# Side-chain replacements in an antibody Fv against a Streptomyces excisionase family protein

The target is an excisionase family DNA binding protein from Streptomyces.

Target sequence: MTDPTPELWTRDDIATHLGIAPGSVRRWISRHQVPRVDFVEVAGRPMARYRAADVRTAAASAPGRGARTDRPRA

Starting Fv, with heavy (HC) and light (LC) chains each numbered sequentially: VH: QVQLQQSGPELVRPGVSVKISCKGSGYTFTDDSYHWVKQSHAKSLEWIGVFDAEFDFINYNQKFKGRATMTVDKSSSTAYMELARLTSEDSAIYYCARDPYDDDLKISTWYWGQGTSVTVSS VL: DIVLTQSPASLAVSLGQRATISCRASESVKYGTINHMNWFQQKPGQPPKLLISAASRLESGVPARFIGSGSGTDFSLNIHPVEEDDTAMYFCQQNYRIQTTFGGGTKLEIK

Modelled complex:
């Protein structure tokens, strides 16, 4: 039996999905109480990762949130 | 302007422990990482470890693992580093450094406390 | 650990001239477009002070005569024109890895 690999998002992935600046993601995560899954090391720091499904659920529940946009990352 | 205030100088005997405090003010303490660095008389800088207060993540330089213990008291905005089983080679200035990460710019910068002198005399 | 080799260990420069300090990393410290190399100045009796972040980004309040450059493994700090206030130790630091490391330092004196 194989375990499905969950789609995991960094703060940058979440920023892209929500259409907000990466620097705003920490507060959004805290406000919506999205649980952290794990860390990866990125450029000298632990970088938290979140389940994409949990982010989508939180975003769909928020009043006045716009639809996700798929914009190229810089 | 970030302000980090470290505890005062320590004069101790070999074999004991020292615990240094580093109190932050003027920012949200739990958003950042706190590093500890030793500066010996040869002026070299040696990283001891990091406590990331956002994630409660800890990483030590292997040379200090087992002797150094870093903790954080979030309610008082204070980081601590305890160094055990001191010898004369531990006589140094010990710094804490705040490491805020800018998620927009993808850079990390360091702001240092004033340092704590530890003298181990036999 | 990423080893940072600074050169020279000490440097005496006439007032108004150029000081050049180099820092070579044992492996690349570049992630994406960002070079994770900092430069610090430490005057006698003081903690280190950040001058340059991300190899070339000048920190607020630092004079424009401090110029950081380089990429990947090879970095330099240029000070021009050198002023008397620049007498200090200078350190490079990589924060590309969690296990951060420092160069051995360069003592700058005004002759």

All structures and binding changes here are computed predictions, not measurements.

1. Does LC Y96Q weaken the predicted interaction with the target? Result: No, it is essentially unaffected, and the starting design remains the current lead. This CDR-L3 residue forms a hydrogen bond with G44 in a target loop. The bond runs from backbone to backbone, so glutamine makes it just as tyrosine does, which probably explains the tolerance.

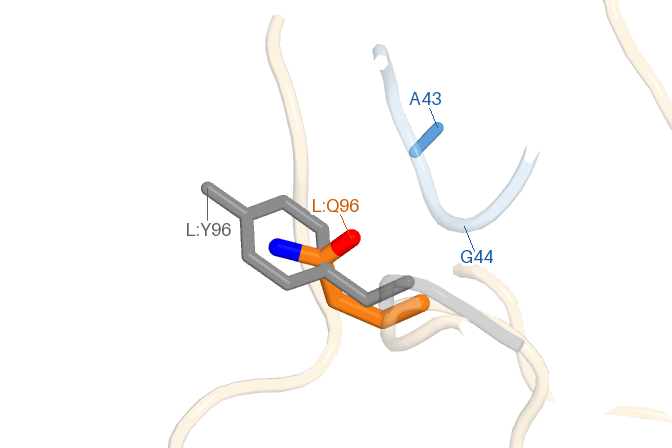
LC Y96Q near target A43 and G44, with the old side chain in gray, the new one in orange and target residues in blue. In every panel, a dashed line is a polar contact in that particular model; only those that persist from model to model count as bonds in the text.

2. Up, down or flat: where does HC Y101S send predicted binding? Result: Down, and sharply, so the replacement is dropped. The CDR-H3 tyrosine lies against target R45, and an aromatic ring offers arginine a broad face to rest on. Serine has no such surface. The mutant cannot be placed reliably on the target, so its new contacts are unknown.

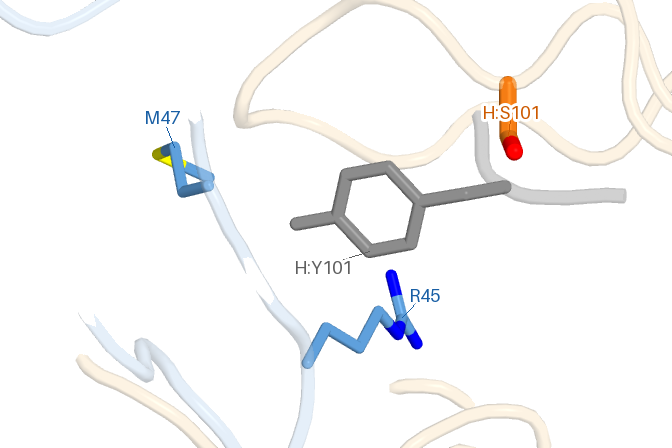
HC Y101S with target R45 and M47.

3. Suppose we swap in HC F55T. Would that upgrade predicted binding? Result: Yes, an upgrade, and this mutant becomes the current lead. In CDR-H2, phenylalanine contacts target R36, F39 and A48, while threonine meets F39, P46 and A48. Elsewhere, HC Y101 gains target M47 and HC S108 hydrogen-bonds to target R45, although the salt bridges from HC D31 to target R26 and HC D52 to target R45 disappear. The smaller, branched side chain may let the loops settle better against the target's strands.

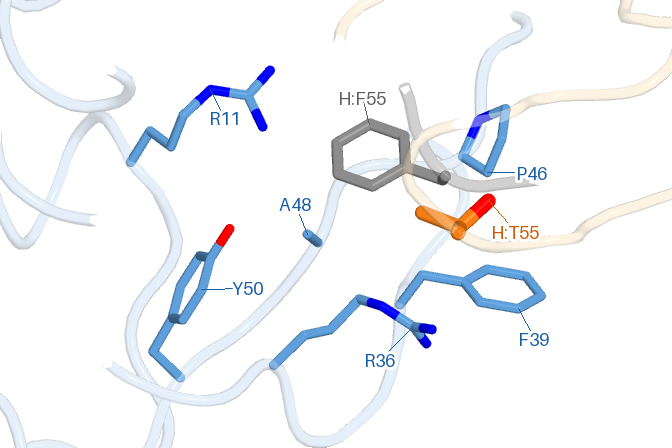
HC F55T among target R11, R36, F39, P46, A48 and Y50.

4. Does LC I98L make the binder stick better in the model? Result: No, it makes predicted binding worse and is discarded. The CDR-L3 isoleucine nestles against target E41 and G44. Leucine shows a hydrogen bond from its backbone to E41 but loses that packing, and HC E54 loses its salt bridge to target R11. Since the two side chains are isomers, shape is the likely issue: isoleucine branches closer to the backbone.

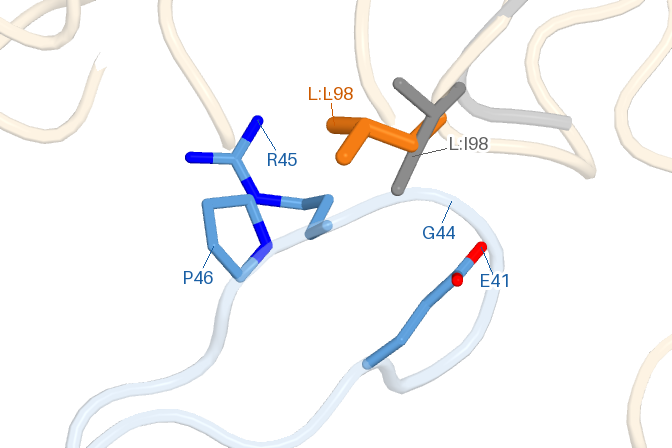
LC I98L with target E41, G44, R45 and P46.

5. Is the LC N95G mutant predicted to bind more strongly? Result: No, it appears comparable, and the current lead stays. This CDR-L3 asparagine only grazes target A43, and glycine is similarly marginal beside A43 and G44. Removing the side chain seems to cost little because it does little at the interface.

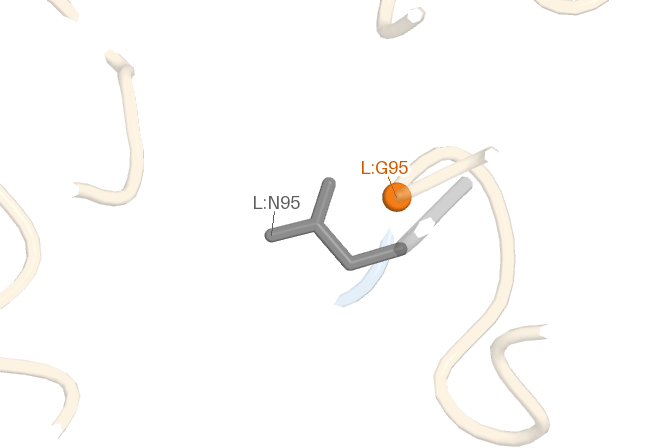
LC N95G, with no target residue near enough to draw.

6. Does HC D103E weaken the modelled interaction? Result: Yes, it does, so aspartate stays. From CDR-H3, aspartate forms salt bridges with R11 and R26 on the target's helices and rests against P22. Glutamate keeps R11 and P22 and touches G23, but loses R26 and sits near the like-charged target D12. The charge is unchanged, so the extra methylene probably moves the carboxylate away from where it can serve both arginines.

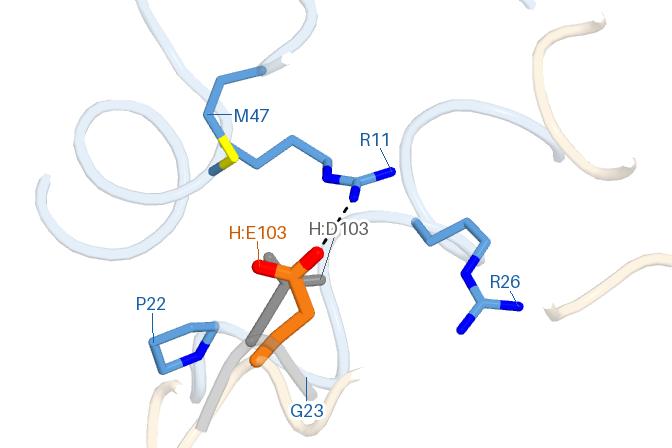
HC D103E with target R11, P22, G23, R26 and M47.

7. Is predicted binding up, down or flat with HC Y101H? Result: Down by a large margin, and the mutant is set aside. In the current lead, tyrosine covers target R45 and M47, whereas histidine merely brushes R45. The nearby salt bridge from HC D99 to R45 also goes. Aromatic character alone appears insufficient, with the smaller, more polar ring unable to replace tyrosine's surface.

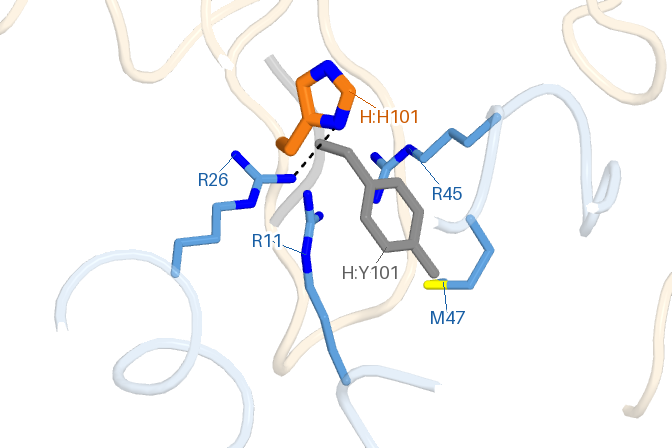
HC Y101H with target R11, R26, R45 and M47.

8. Suppose HC F57V goes in. Is that an upgrade in the model? Result: No, more of a wash, so phenylalanine is kept. Both side chains reach from CDR-H2 to target F39 and P46. A compact hydrophobic group seems to be enough for this patch, with no evident need for a ring.

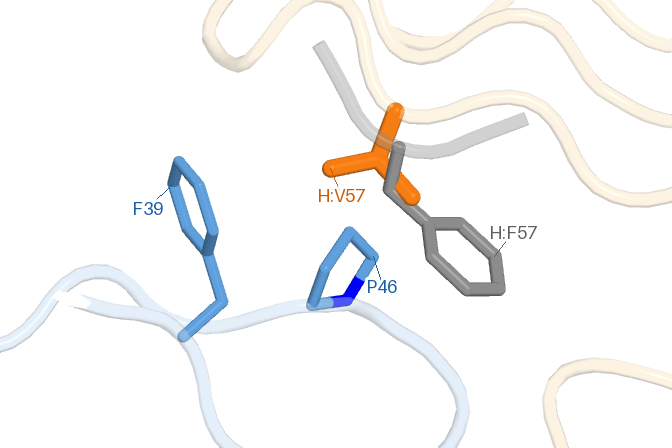
HC F57V beside target F39 and P46.

9. Would HC D103H be expected to improve the binder's hold on the target? Result: No, predicted binding gets worse, and the current lead stands. Histidine hydrogen-bonds to target R11 and lies against R11 and P22, but aspartate's salt bridges to R11 and R26 are gone. A mostly neutral ring is probably a poor substitute for a negative charge between arginines.

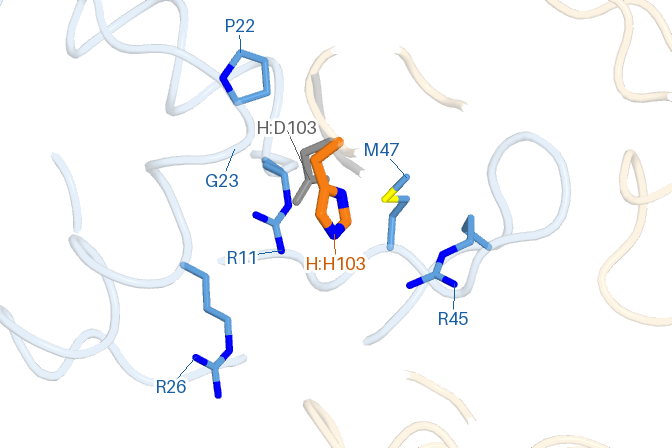
HC D103H with target R11, P22, G23, R26, R45 and M47.

10. Is the LC Y31I mutant predicted to bind more tightly? Result: No, it looks comparable and is not carried forward. The CDR-L1 tyrosine touches target V42 and A43, while isoleucine reaches only A43. This suggests that the V42 contact adds little and that a nonaromatic hydrophobic side chain can serve here.

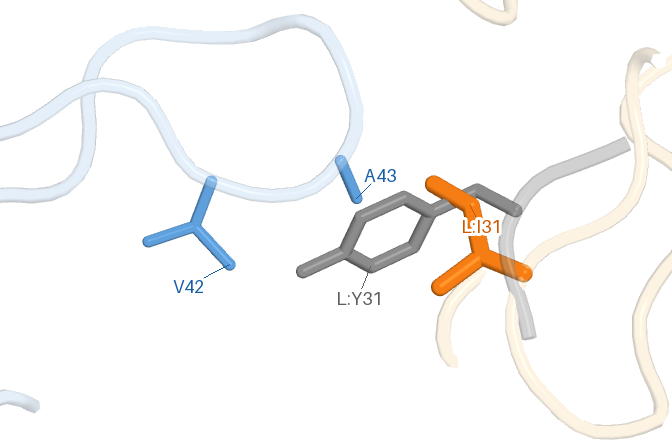
LC Y31I beside target V42 and A43.

11. Does LC Y96V weaken the predicted interaction? Result: No, the interaction tightens, and this mutant becomes the current lead, with HC F55T retained. Valine makes the same backbone hydrogen bond to target G44 as tyrosine and glutamine, so the contacts do not explain the gain. One possibility is that its branching near the backbone steadies CDR-L3 in a way the other two do not.

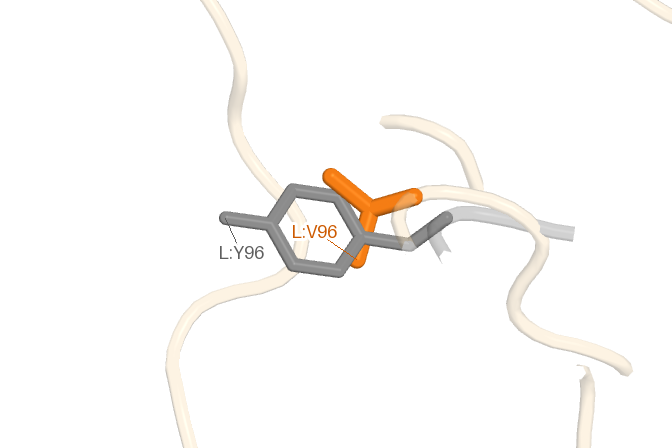
LC Y96V, with no target residue within drawing range.

12. Up, down or flat: what does HC D103S do to predicted binding? Result: Down, steeply, so aspartate stays. Serine hardly reaches target R11 and G23, giving up the salt bridges to R11 and R26 and the P22 contact. Aspartate also sits near the like-charged target D12 in the current lead, yet removing that repulsion does not compensate. Glutamate and histidine both still engage R11, which may be why they lose less.

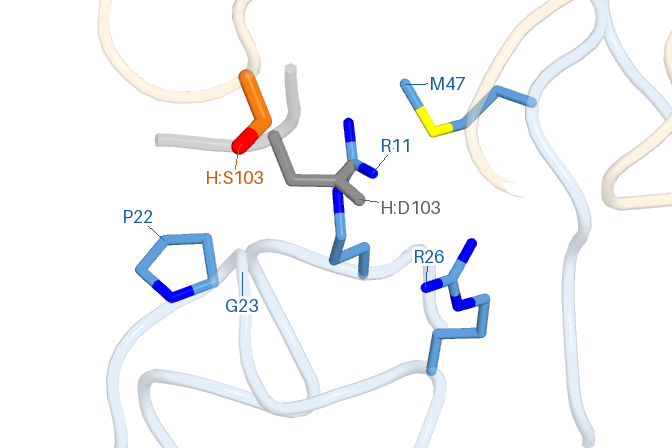
HC D103S with target R11, P22, G23, R26 and M47.

13. Suppose HC Y101S is tried again, now alongside HC F55T and LC Y96V. Would it upgrade predicted binding? Result: No, it is a large downgrade and is dropped. Tyrosine's packing with target R45 and M47 shrinks to a glancing contact with R45. The HC P100 backbone picks up a hydrogen bond to R45 and HC D103 meets M47, but these apparently cannot make up for the missing ring.

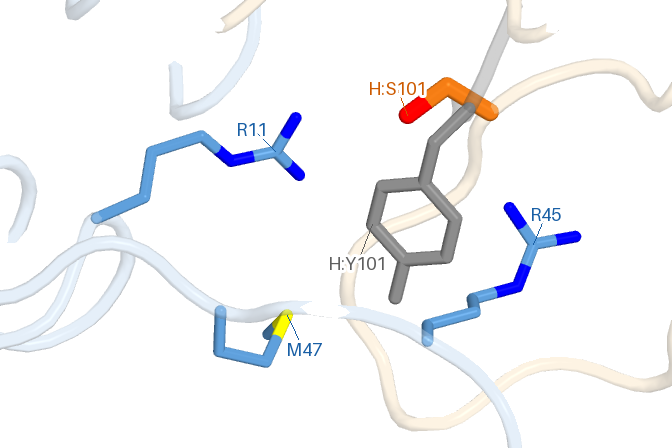
HC Y101S with target R11, R45 and M47.

14. Does HC P100V help the binder stick to the target in the model? Result: Yes, predicted binding improves, and the replacement joins the current lead. Neither proline nor valine keeps a consistent contact with the target, so any explanation is indirect. This CDR-H3 position lies between HC D99 and HC Y101, which both engage target R45. Releasing proline's backbone constraint may help them sit more comfortably.

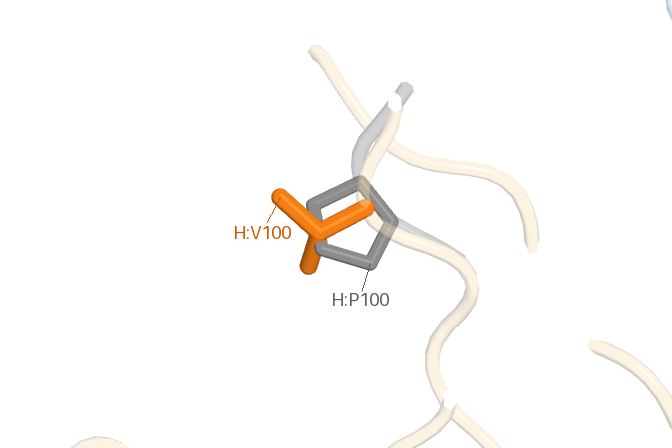
HC P100V, with no target residue close enough to show.

15. Is the LC R97L mutant predicted to bind more strongly? Result: No, it appears comparable, so arginine remains. Either residue only skims target G44 from CDR-L3. Exchanging a positive charge for a hydrophobic group to so little effect suggests that this side chain contributes little to the interface.

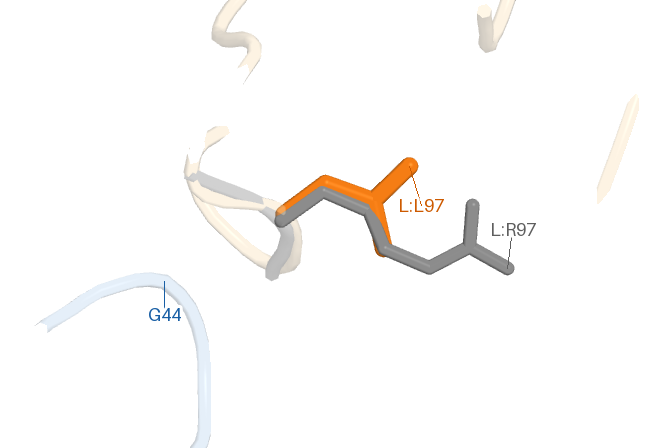
LC R97L near target G44.

16. Does HC D104L weaken the computed interaction? Result: Yes, severely, and it is not kept. The CDR-H3 aspartate hydrogen-bonds to the backbone of target G23, near the start of a helix, where exposed amide groups commonly suit a carboxylate. Leucine leans on target P22 but cannot accept that bond. HC T55 also loses target R36 and A48, hinting that the disturbance spreads beyond this loop.

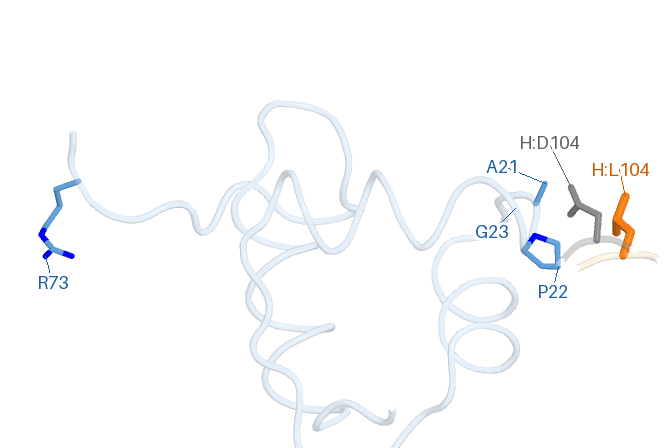
HC D104L with target A21, P22, G23 and R73.

17. Up, down or flat: how does LC N95S affect predicted binding? Result: Flat, leaving the current lead in place. Asparagine and serine both make only faint contact with target A43 and G44. Together with the glycine mutant, this suggests that the target is indifferent among these small residues.

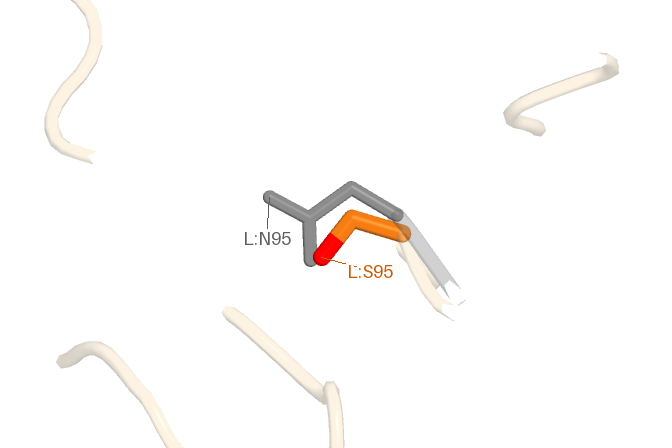
LC N95S, with no target residue near enough to appear.

The best design overall carries HC F55T, HC P100V and LC Y96V. It has a confidently modelled interface and is predicted to bind far better than the start.

Final sequence: VH: QVQLQQSGPELVRPGVSVKISCKGSGYTFTDDSYHWVKQSHAKSLEWIGVFDAETDFINYNQKFKGRATMTVDKSSSTAYMELARLTSEDSAIYYCARDVYDDDLKISTWYWGQGTSVTVSS VL: DIVLTQSPASLAVSLGQRATISCRASESVKYGTINHMNWFQQKPGQPPKLLISAASRLESGVPARFIGSGSGTDFSLNIHPVEEDDTAMYFCQQNVRIQTTFGGGTKLEIK

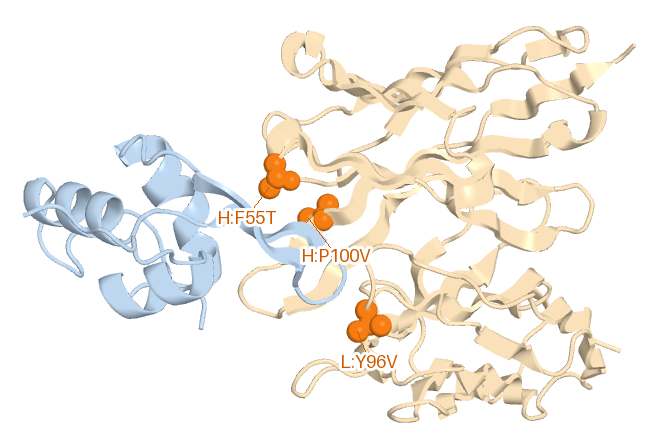
The whole final complex, with the target in pale blue, the binder in pale orange and the side chains that differ from the start as orange spheres.

So what does this target want? The predictions favor precisely placed acids against its helices and a large aromatic ring against its strands, chiefly from CDR-H3. Aspartate is preferred at HC 103 to bridge target R11 and R26, and at HC 104 to accept a hydrogen bond from the target G23 backbone. Tyrosine is preferred at HC 101 to cover target R45 and M47. The modelled interface also has salt bridges from HC D31 to target R26, HC E54 to target R11 and R26, HC D99 to target R45 and HC K106 to target D12, though no mutant tests those binder positions.

Around that core, the predictions favor side chains that branch close to the backbone: threonine at HC 55 against target F39 and A48, isoleucine at LC 98 against target E41 and G44, and valine at HC 100 and LC 96, where the benefit seems indirect. HC 57, LC 31, LC 95 and LC 97 tolerate the replacements tried. The changes to avoid are shrinking HC Y101, lengthening or neutralizing HC D103, putting a hydrophobic residue in place of HC D104, and trading LC I98 for leucine.